The target is a bacterial protein annotated as RNA signal recognition particle.

Target sequence: MSYVNGFVAAVPSANREKFKEHADIAAAIFKENGALSVVECWGNDVPDGKVTSFPMAVKLKADETVVLGWLIWPDKATSDAAMEKMMADPRMQPDVNPMPFDGQRMIFGGFDIIVKA

Starting minibinder sequence: MTDSDVAVLINEQLVKLFRSGAERITFRDVYKKLKKDNGVTDKKRARRIIRKNDEHIAFFLRLVGLQPDESLSDDKYSDEDIVIELN

Structure prediction before any mutation:
């Protein structure tokens, strides 16, 4: 049964290339640890909203872009194990892979697939 | 033991403490575990690494299913300083 992690981040617009470099390293590690798919998307047409929105969810600043991403796993247990491996991987530590975005405003969660077309 | 090695141990001890029921972790809490379990005896080094890595710590905690409210590592240096707490 497939399992999904979803995330949304606020990334300084000037840091698109640095974000891609950071994300490519993370993606390689996720794939090594059993991710079936890793997708990260740079915001193109993301409305500001009034009641709620992607920008509101991450407290987006004027010079930032919303990033939407997801990871597909065979099951939750594989995802959980991979996250612990990520935490311990030297390639993800600050001196090797700095975060060109505010990690504290990132939102992240786990989801079951209930519709697949 | 490198600074990256110590950073990994810090991450692991924080996750353990949260999973055992802590909602708020001081520097004293995490250092006691680092010393006892991992042989980390340089207190100033451990404190410096936590401060330097605060955004990465928050990121990793979110990945393992924890919801840190906000890092409280901004210039707090006492043993009683809150390293991190859950929302």
């Amino acid at each position: 049964m497939s399992y999904v992690n979803g995330f949304v981040a606020a990334v300084p617009s000037a840091n698109r290339e640095k974000f891609k470099e950071h994300a490519d390293i993370a993606a390689a590690i996720f794939k090594e640890n059993g991710a079936l798919s890793v997708v990260e998307c740079w915001g193109n047409d993301v409305p500001d909203g009034k009641v709620t929105s992607f920008p509101m969810a991450v407290k987006l600043k004027a010079d930032e872009t919303v990033v939407l991403g997801w990871l597909i796993w065979p099951d939750k247990a594989t995802s959980d194990a991979a996250m612990e491996k990520m935490m311990a991987d030297p390639r993800m530590q600050p001196d090797v892979n700095p975060m060109p975005f505010d990690g504290q405003r990132m939102i992240f969660g786990g989801f079951d697939i209930i519709v697949k077309a | 033991m490198t600074d990256s090695d110590v950073a990994v141990l810090i991450n692991e001890q924080l996750v353990k403490l949260f999973r055992s029921g802590a909602e708020r972790i001081t520097f004293r809490d995490v250092y006691k575990k680092l010393k006892k379990d991992n042989g980390v005896t340089d207190k100033k080094r451990a404190r410096r690494i936590i401060r330097k890595n605060d955004e990465h710590i928050a990121f990793f905690l979110r990945l393992v299913g924890l919801q840190p409210d906000e890092s409280l590592s901004d210039d707090k240096y006492s043993d009683e300083d809150i390293v991190i707490e859950l929302n």

All structures and binding effects described here are computed predictions, not experimental measurements.

Trial 1 makes the changes S4K and V8L in helix 1 of the starting binder, the first parent sequence. S4 lies against target Q93 and hydrogen-bonds to target D95, while V8 contacts target A88 and Q93. Our calculations indicate that the pair disfavors complex formation, and it is dropped. No reliable bound structure emerges, but a lost hydrogen bond or crowding by either larger side chain could be responsible.

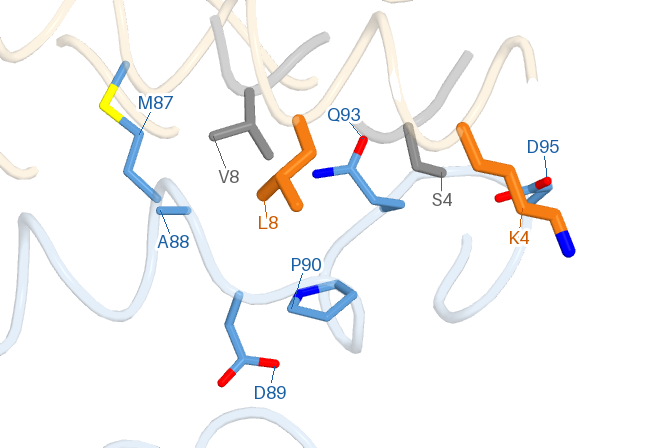
Binder changes S4K and V8L near target A88, Q93 and D95, with old side chains gray, new ones orange and target residues blue. In every panel, a dashed line is a polar contact in that particular model; the text follows the consensus of the predictions, so the two can differ.

Trial 2 combines V15K in helix 1 with F59Q in helix 3. V15 touches target M87, and F59 sits among target M92, M99 and M106. If the binder takes on both, its engagement is predicted to be severely impaired, so neither is kept. The variant cannot be placed with confidence. Polar groups probably suit these methionines poorly, though the two effects cannot be separated.

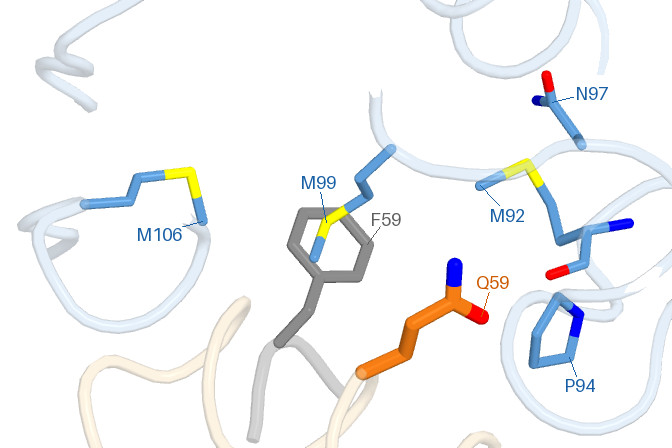
Binder change F59Q beside target M92, M99 and M106.

Trial 3 tests F60M in helix 3, where the phenylalanine rests on target M86, M87 and M92. The variant is predicted to be affinity-preserving, and the parent sequence stands. M60 meets the same methionines, suggesting that a flexible hydrophobic chain can replace the ring. Binder H56 loses its contacts with target N97 and P98.

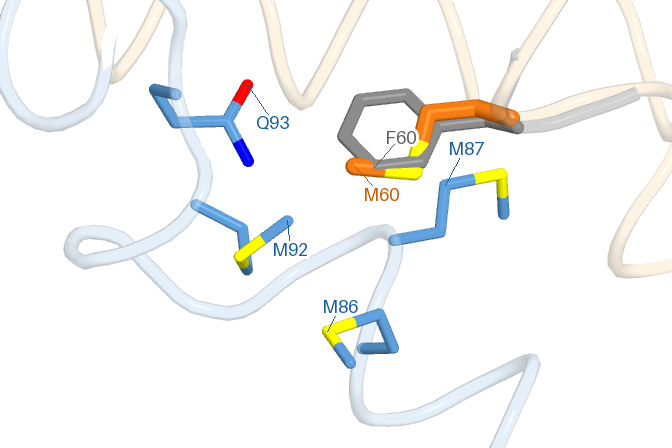
Binder change F60M beside target M86, M87 and M92.

Trial 4 introduces L63K at a helix 3 leucine that contacts target M83 and F108. Following this change, the complex shows greatly impaired predicted binding, and the leucine is retained. No dependable binding geometry is obtained. The likely cost is that of forcing a charge against nonpolar side chains.

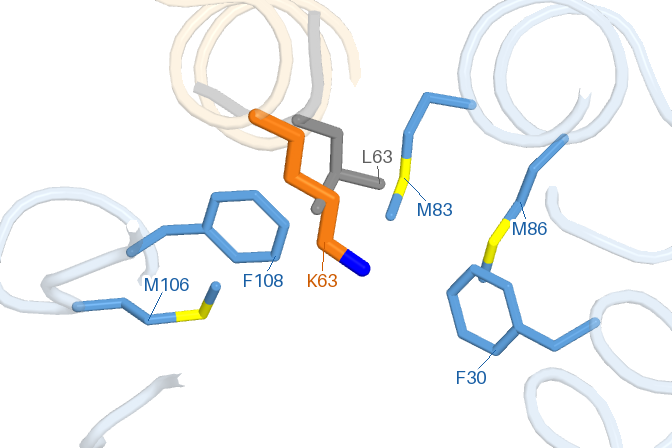
Binder change L63K beside target M83 and F108.

Trial 5 makes E70V in strand 2, where the glutamate only grazes target Q104. It would seem that E70V leaves predicted affinity far higher, and the variant becomes the parent sequence. The V70 backbone and binder D54 now hydrogen-bond to target Q104, while binder F59 and R62 gain packing against target F101 and M106, respectively. Valine favors strand conformations and may position the backbone better. Removing the charge may also help.

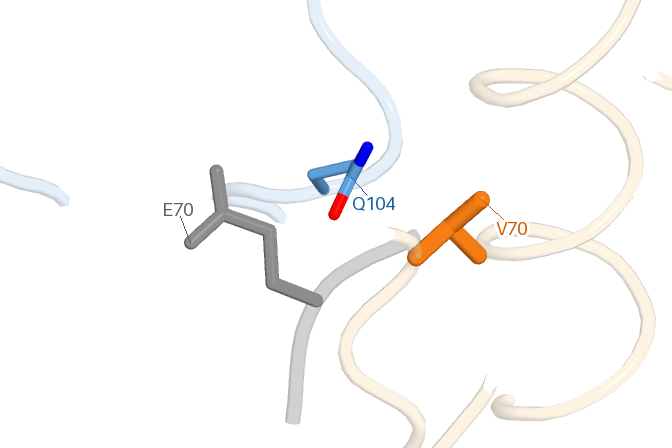
Binder change E70V near target Q104.

Trial 6 pairs E55Q and F60A in helix 3. E55 lies against the like-charged target D102, and F60 covers target M86, M87 and M92. As far as predicted binding goes, the pair is neutral, and it is not adopted. Q55 still contacts target D102, but A60 scarcely reaches target M87, and binder D54 and H56 lose hydrogen bonds. Relief of charge repulsion may offset the lost packing, or both effects may be small.

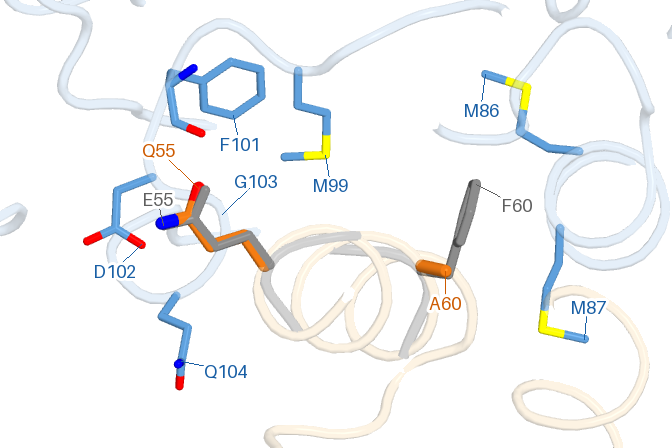
Binder changes E55Q and F60A near target D102, M86 and M87.

Trial 7 tests E12R in helix 1 with Y77D in a loop. E12 brushes target M87 and A88, while Y77 has no consistent target contact. Our calculations indicate that the pair is neutral toward complex formation, leaving the parent sequence in place. Both new residues remain peripheral, which probably explains the tolerance.

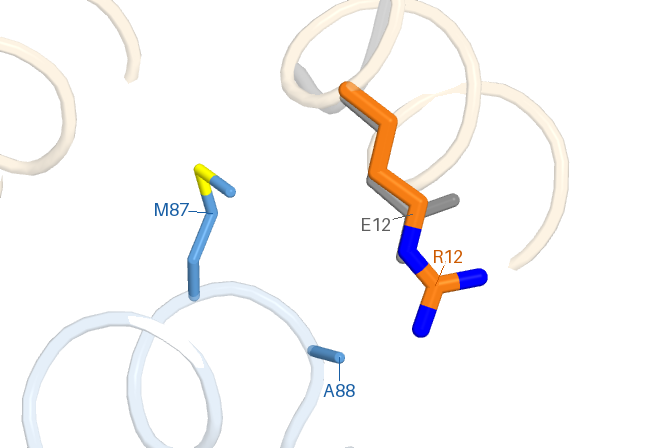
Binder change E12R near target M87 and A88.

Trial 8 combines V6L, away from the interface in helix 1, with F60K, facing target M86, M87 and M92. With these changes, engagement is expected to be strongly impaired, and the variant is set aside. L6 stays clear of the target. K60 lies along target M87 and M92 and hydrogen-bonds to target Q93 and the M87 backbone. Those bonds probably fail to repay the cost of partly burying a charge, although V6L could contribute.

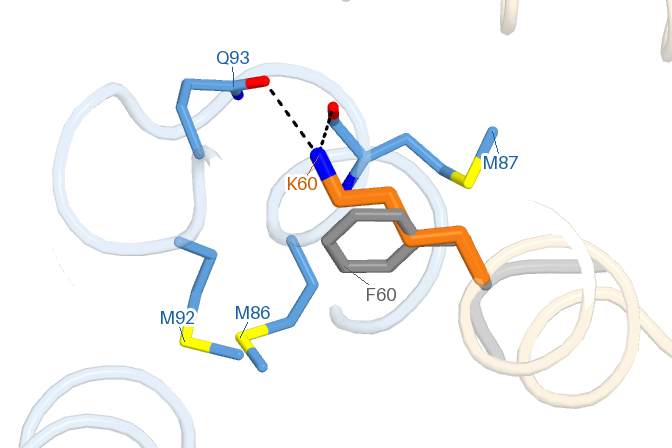
Binder change F60K beside target M87, M92 and Q93.

Trial 9 makes D54Y and F60M in helix 3. D54 hydrogen-bonds to target Q104, and F60 rests on the same methionine patch. The variant is predicted to be affinity-enhancing and becomes the parent sequence. Y54 only skims target Q104, M60 keeps the methionine contacts, and binder H56 trades target N97, P98 and M99 for a hydrogen bond to the target M92 backbone. F60M alone is neutral in the starting sequence, which hints at D54Y or a combined effect, but the contacts offer no clear explanation.

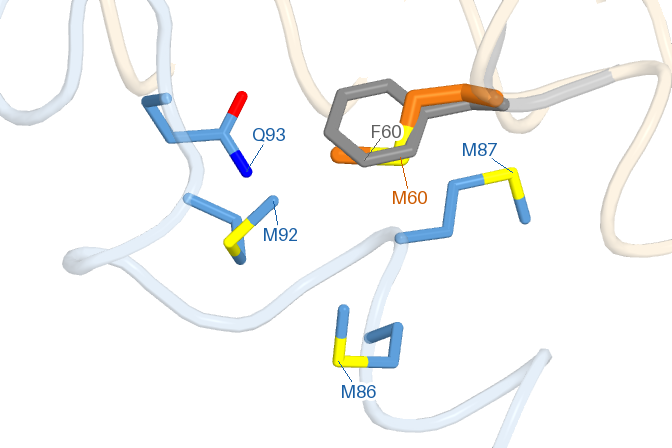
Binder change F60M among target M86, M87, M92 and Q93.

Trial 10 tests R19K in helix 1, where the arginine forms a salt bridge with target E84. Following this change, modelled binding is essentially unchanged, and R19 stays. K19 makes no lasting target contact, so the bridge seems to contribute little.

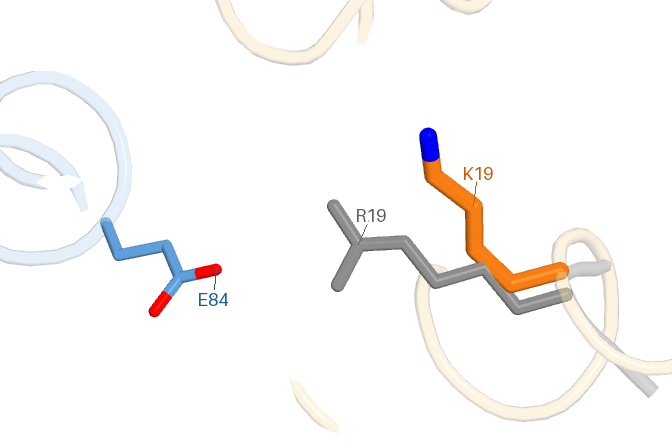
Binder change R19K near target E84.

Trial 11 pairs M60Y with V70N. M60 contacts target M86, M87 and M92, and the V70 backbone bonds to target Q104. The pair appears to leave computed affinity far lower and is discarded. Y60 retains only target M87, and binder V8, V15 and V64 lose packing, although N70 keeps the backbone bond. The tyrosine hydroxyl may fit poorly where phenylalanine is accepted, or asparagine may support the strand less well.

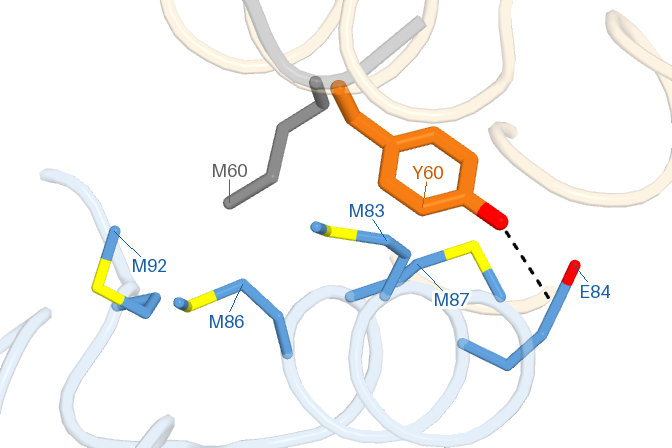
Binder change M60Y beside target M86, M87 and M92.

Trial 12 introduces A7L in helix 1 and P68V in strand 2, where the old residues lightly touch target Q93 and Q104, respectively. For predicted binding, the pair is beneficial, and both changes enter the parent sequence. L7 reaches target P94 and V68 stays marginal, while binder N53 leaves target P94 and binder H56 loses its bond to target M92. The added nonpolar contact or a more regular strand without proline could explain the gain.

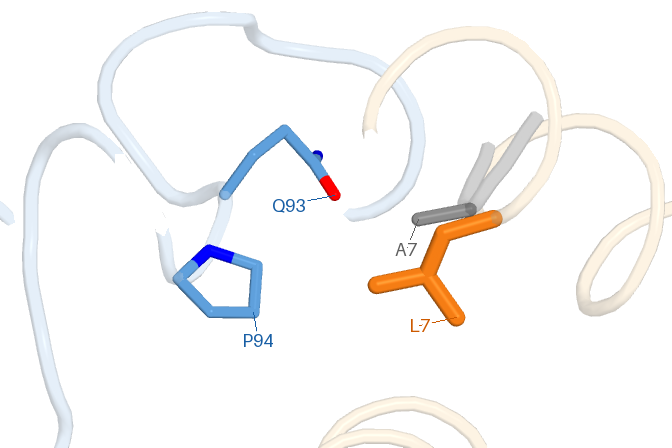
Binder change A7L beside target Q93 and P94.

Trial 13 makes R19P, replacing the salt-bridge partner of target E84. Our calculations indicate a neutral effect on complex formation, and the change is not kept. P19 has no stable target contact, and binder V64 gains one with target M87. The bridge again looks dispensable, even with a replacement that often disrupts helices.

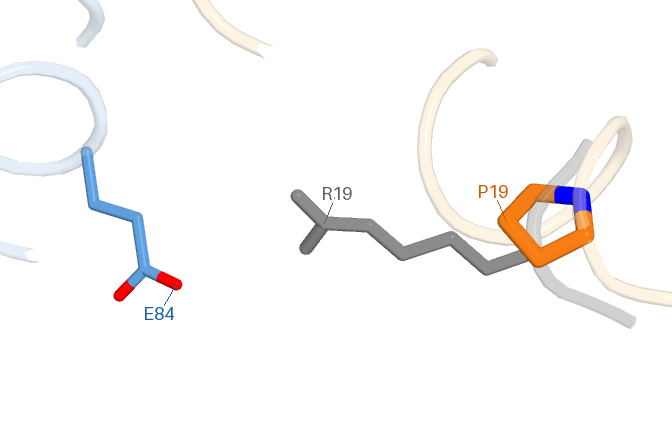
Binder change R19P near target E84.

Trial 14 combines N11M in helix 1 with V68A. N11 lies against target M87, and V68 grazes target Q104. If the binder takes on both, its predicted engagement is preserved, and the parent sequence stands. Both new residues keep those contacts, while binder V64 gains packing and binder Y54 and F59 lose some. Neither changed position seems very selective.

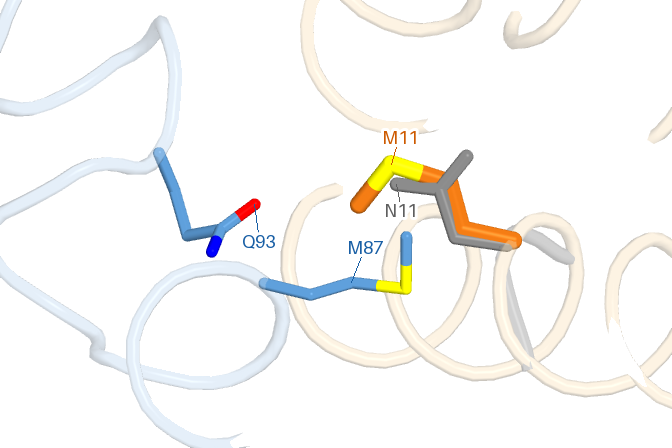
Binder change N11M near target M87 and Q93.

Trial 15 tests A58T and L63F in helix 3. A58 touches target Q104, and L63 contacts target M83 and F108. The variant is predicted to be sharply affinity-lowering and is dropped. T58 keeps its contact, and F63 additionally reaches target F30, M86 and M106, but binder E55 and F59 lose packing against target D102 and M92, respectively. The larger ring may wedge the helix outward, or the branched threonine may strain it.

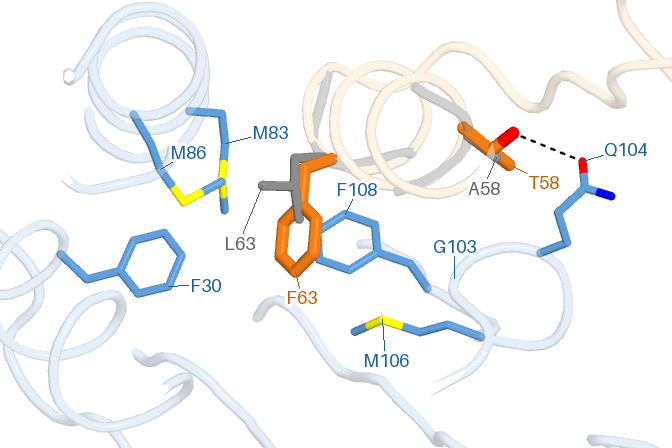
Binder changes L63F and A58T near target F30, M83, Q104 and F108.

Trial 16 pairs E12Y with V68S. E12 brushes target M87 and A88, and V68 skims target Q104. Following these changes, the complex shows about the same predicted binding, and neither is adopted. Y12 settles against target M87 while binder V8 loses target Q93, possibly an even exchange.

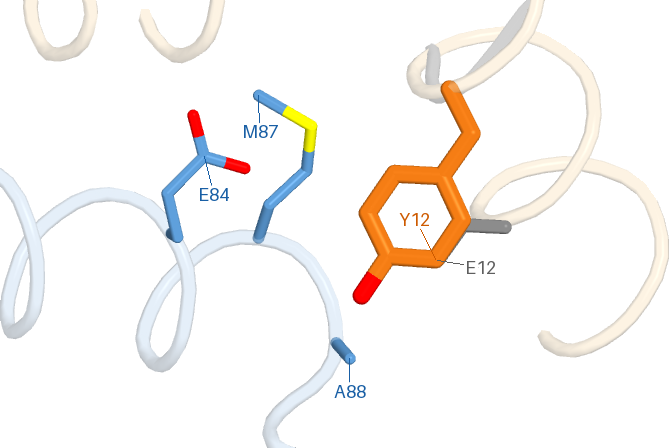
Binder change E12Y near target E84, M87 and A88.

The best design is the trial 12 variant, which carries A7L, D54Y, F60M, P68V and E70V. Its interface is modelled with confidence, and its predicted binding is far better than that of the start.

Final sequence: MTDSDVLVLINEQLVKLFRSGAERITFRDVYKKLKKDNGVTDKKRARRIIRKNYEHIAFMLRLVGLQVDVSLSDDKYSDEDIVIELN

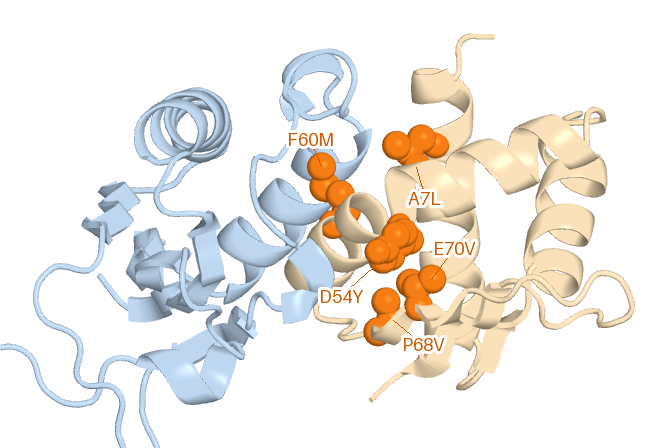
The final complex, with the target pale blue, the binder pale orange and side chains that differ from the start as orange spheres.

The predictions favor a binder whose helix 3 presents nonpolar side chains to the target's methionine-rich surface. Binder F59 meets target M92, M99, F101 and M106, methionine or phenylalanine at binder position 60 covers target M86, M87 and M92, and binder L63 fits against target M83 and F108. Beside this core, binder R62 hydrogen-bonds to the backbone of target Q104 and M106. A strand-favoring valine at binder position 70, bonded through its backbone to target Q104, gives the clearest predicted gain. Binder L7, Y54 and V68 are supported only as members of paired changes, while positions 11, 12, 19 and 77 appear tolerant.

The predictions disfavor charged or polar replacements in the nonpolar core, most clearly lysine at binder position 63. Paired changes also suggest avoiding lysine or tyrosine at 60 and extra bulk at 4, 8, 58 or 63, even when a replacement adds contacts.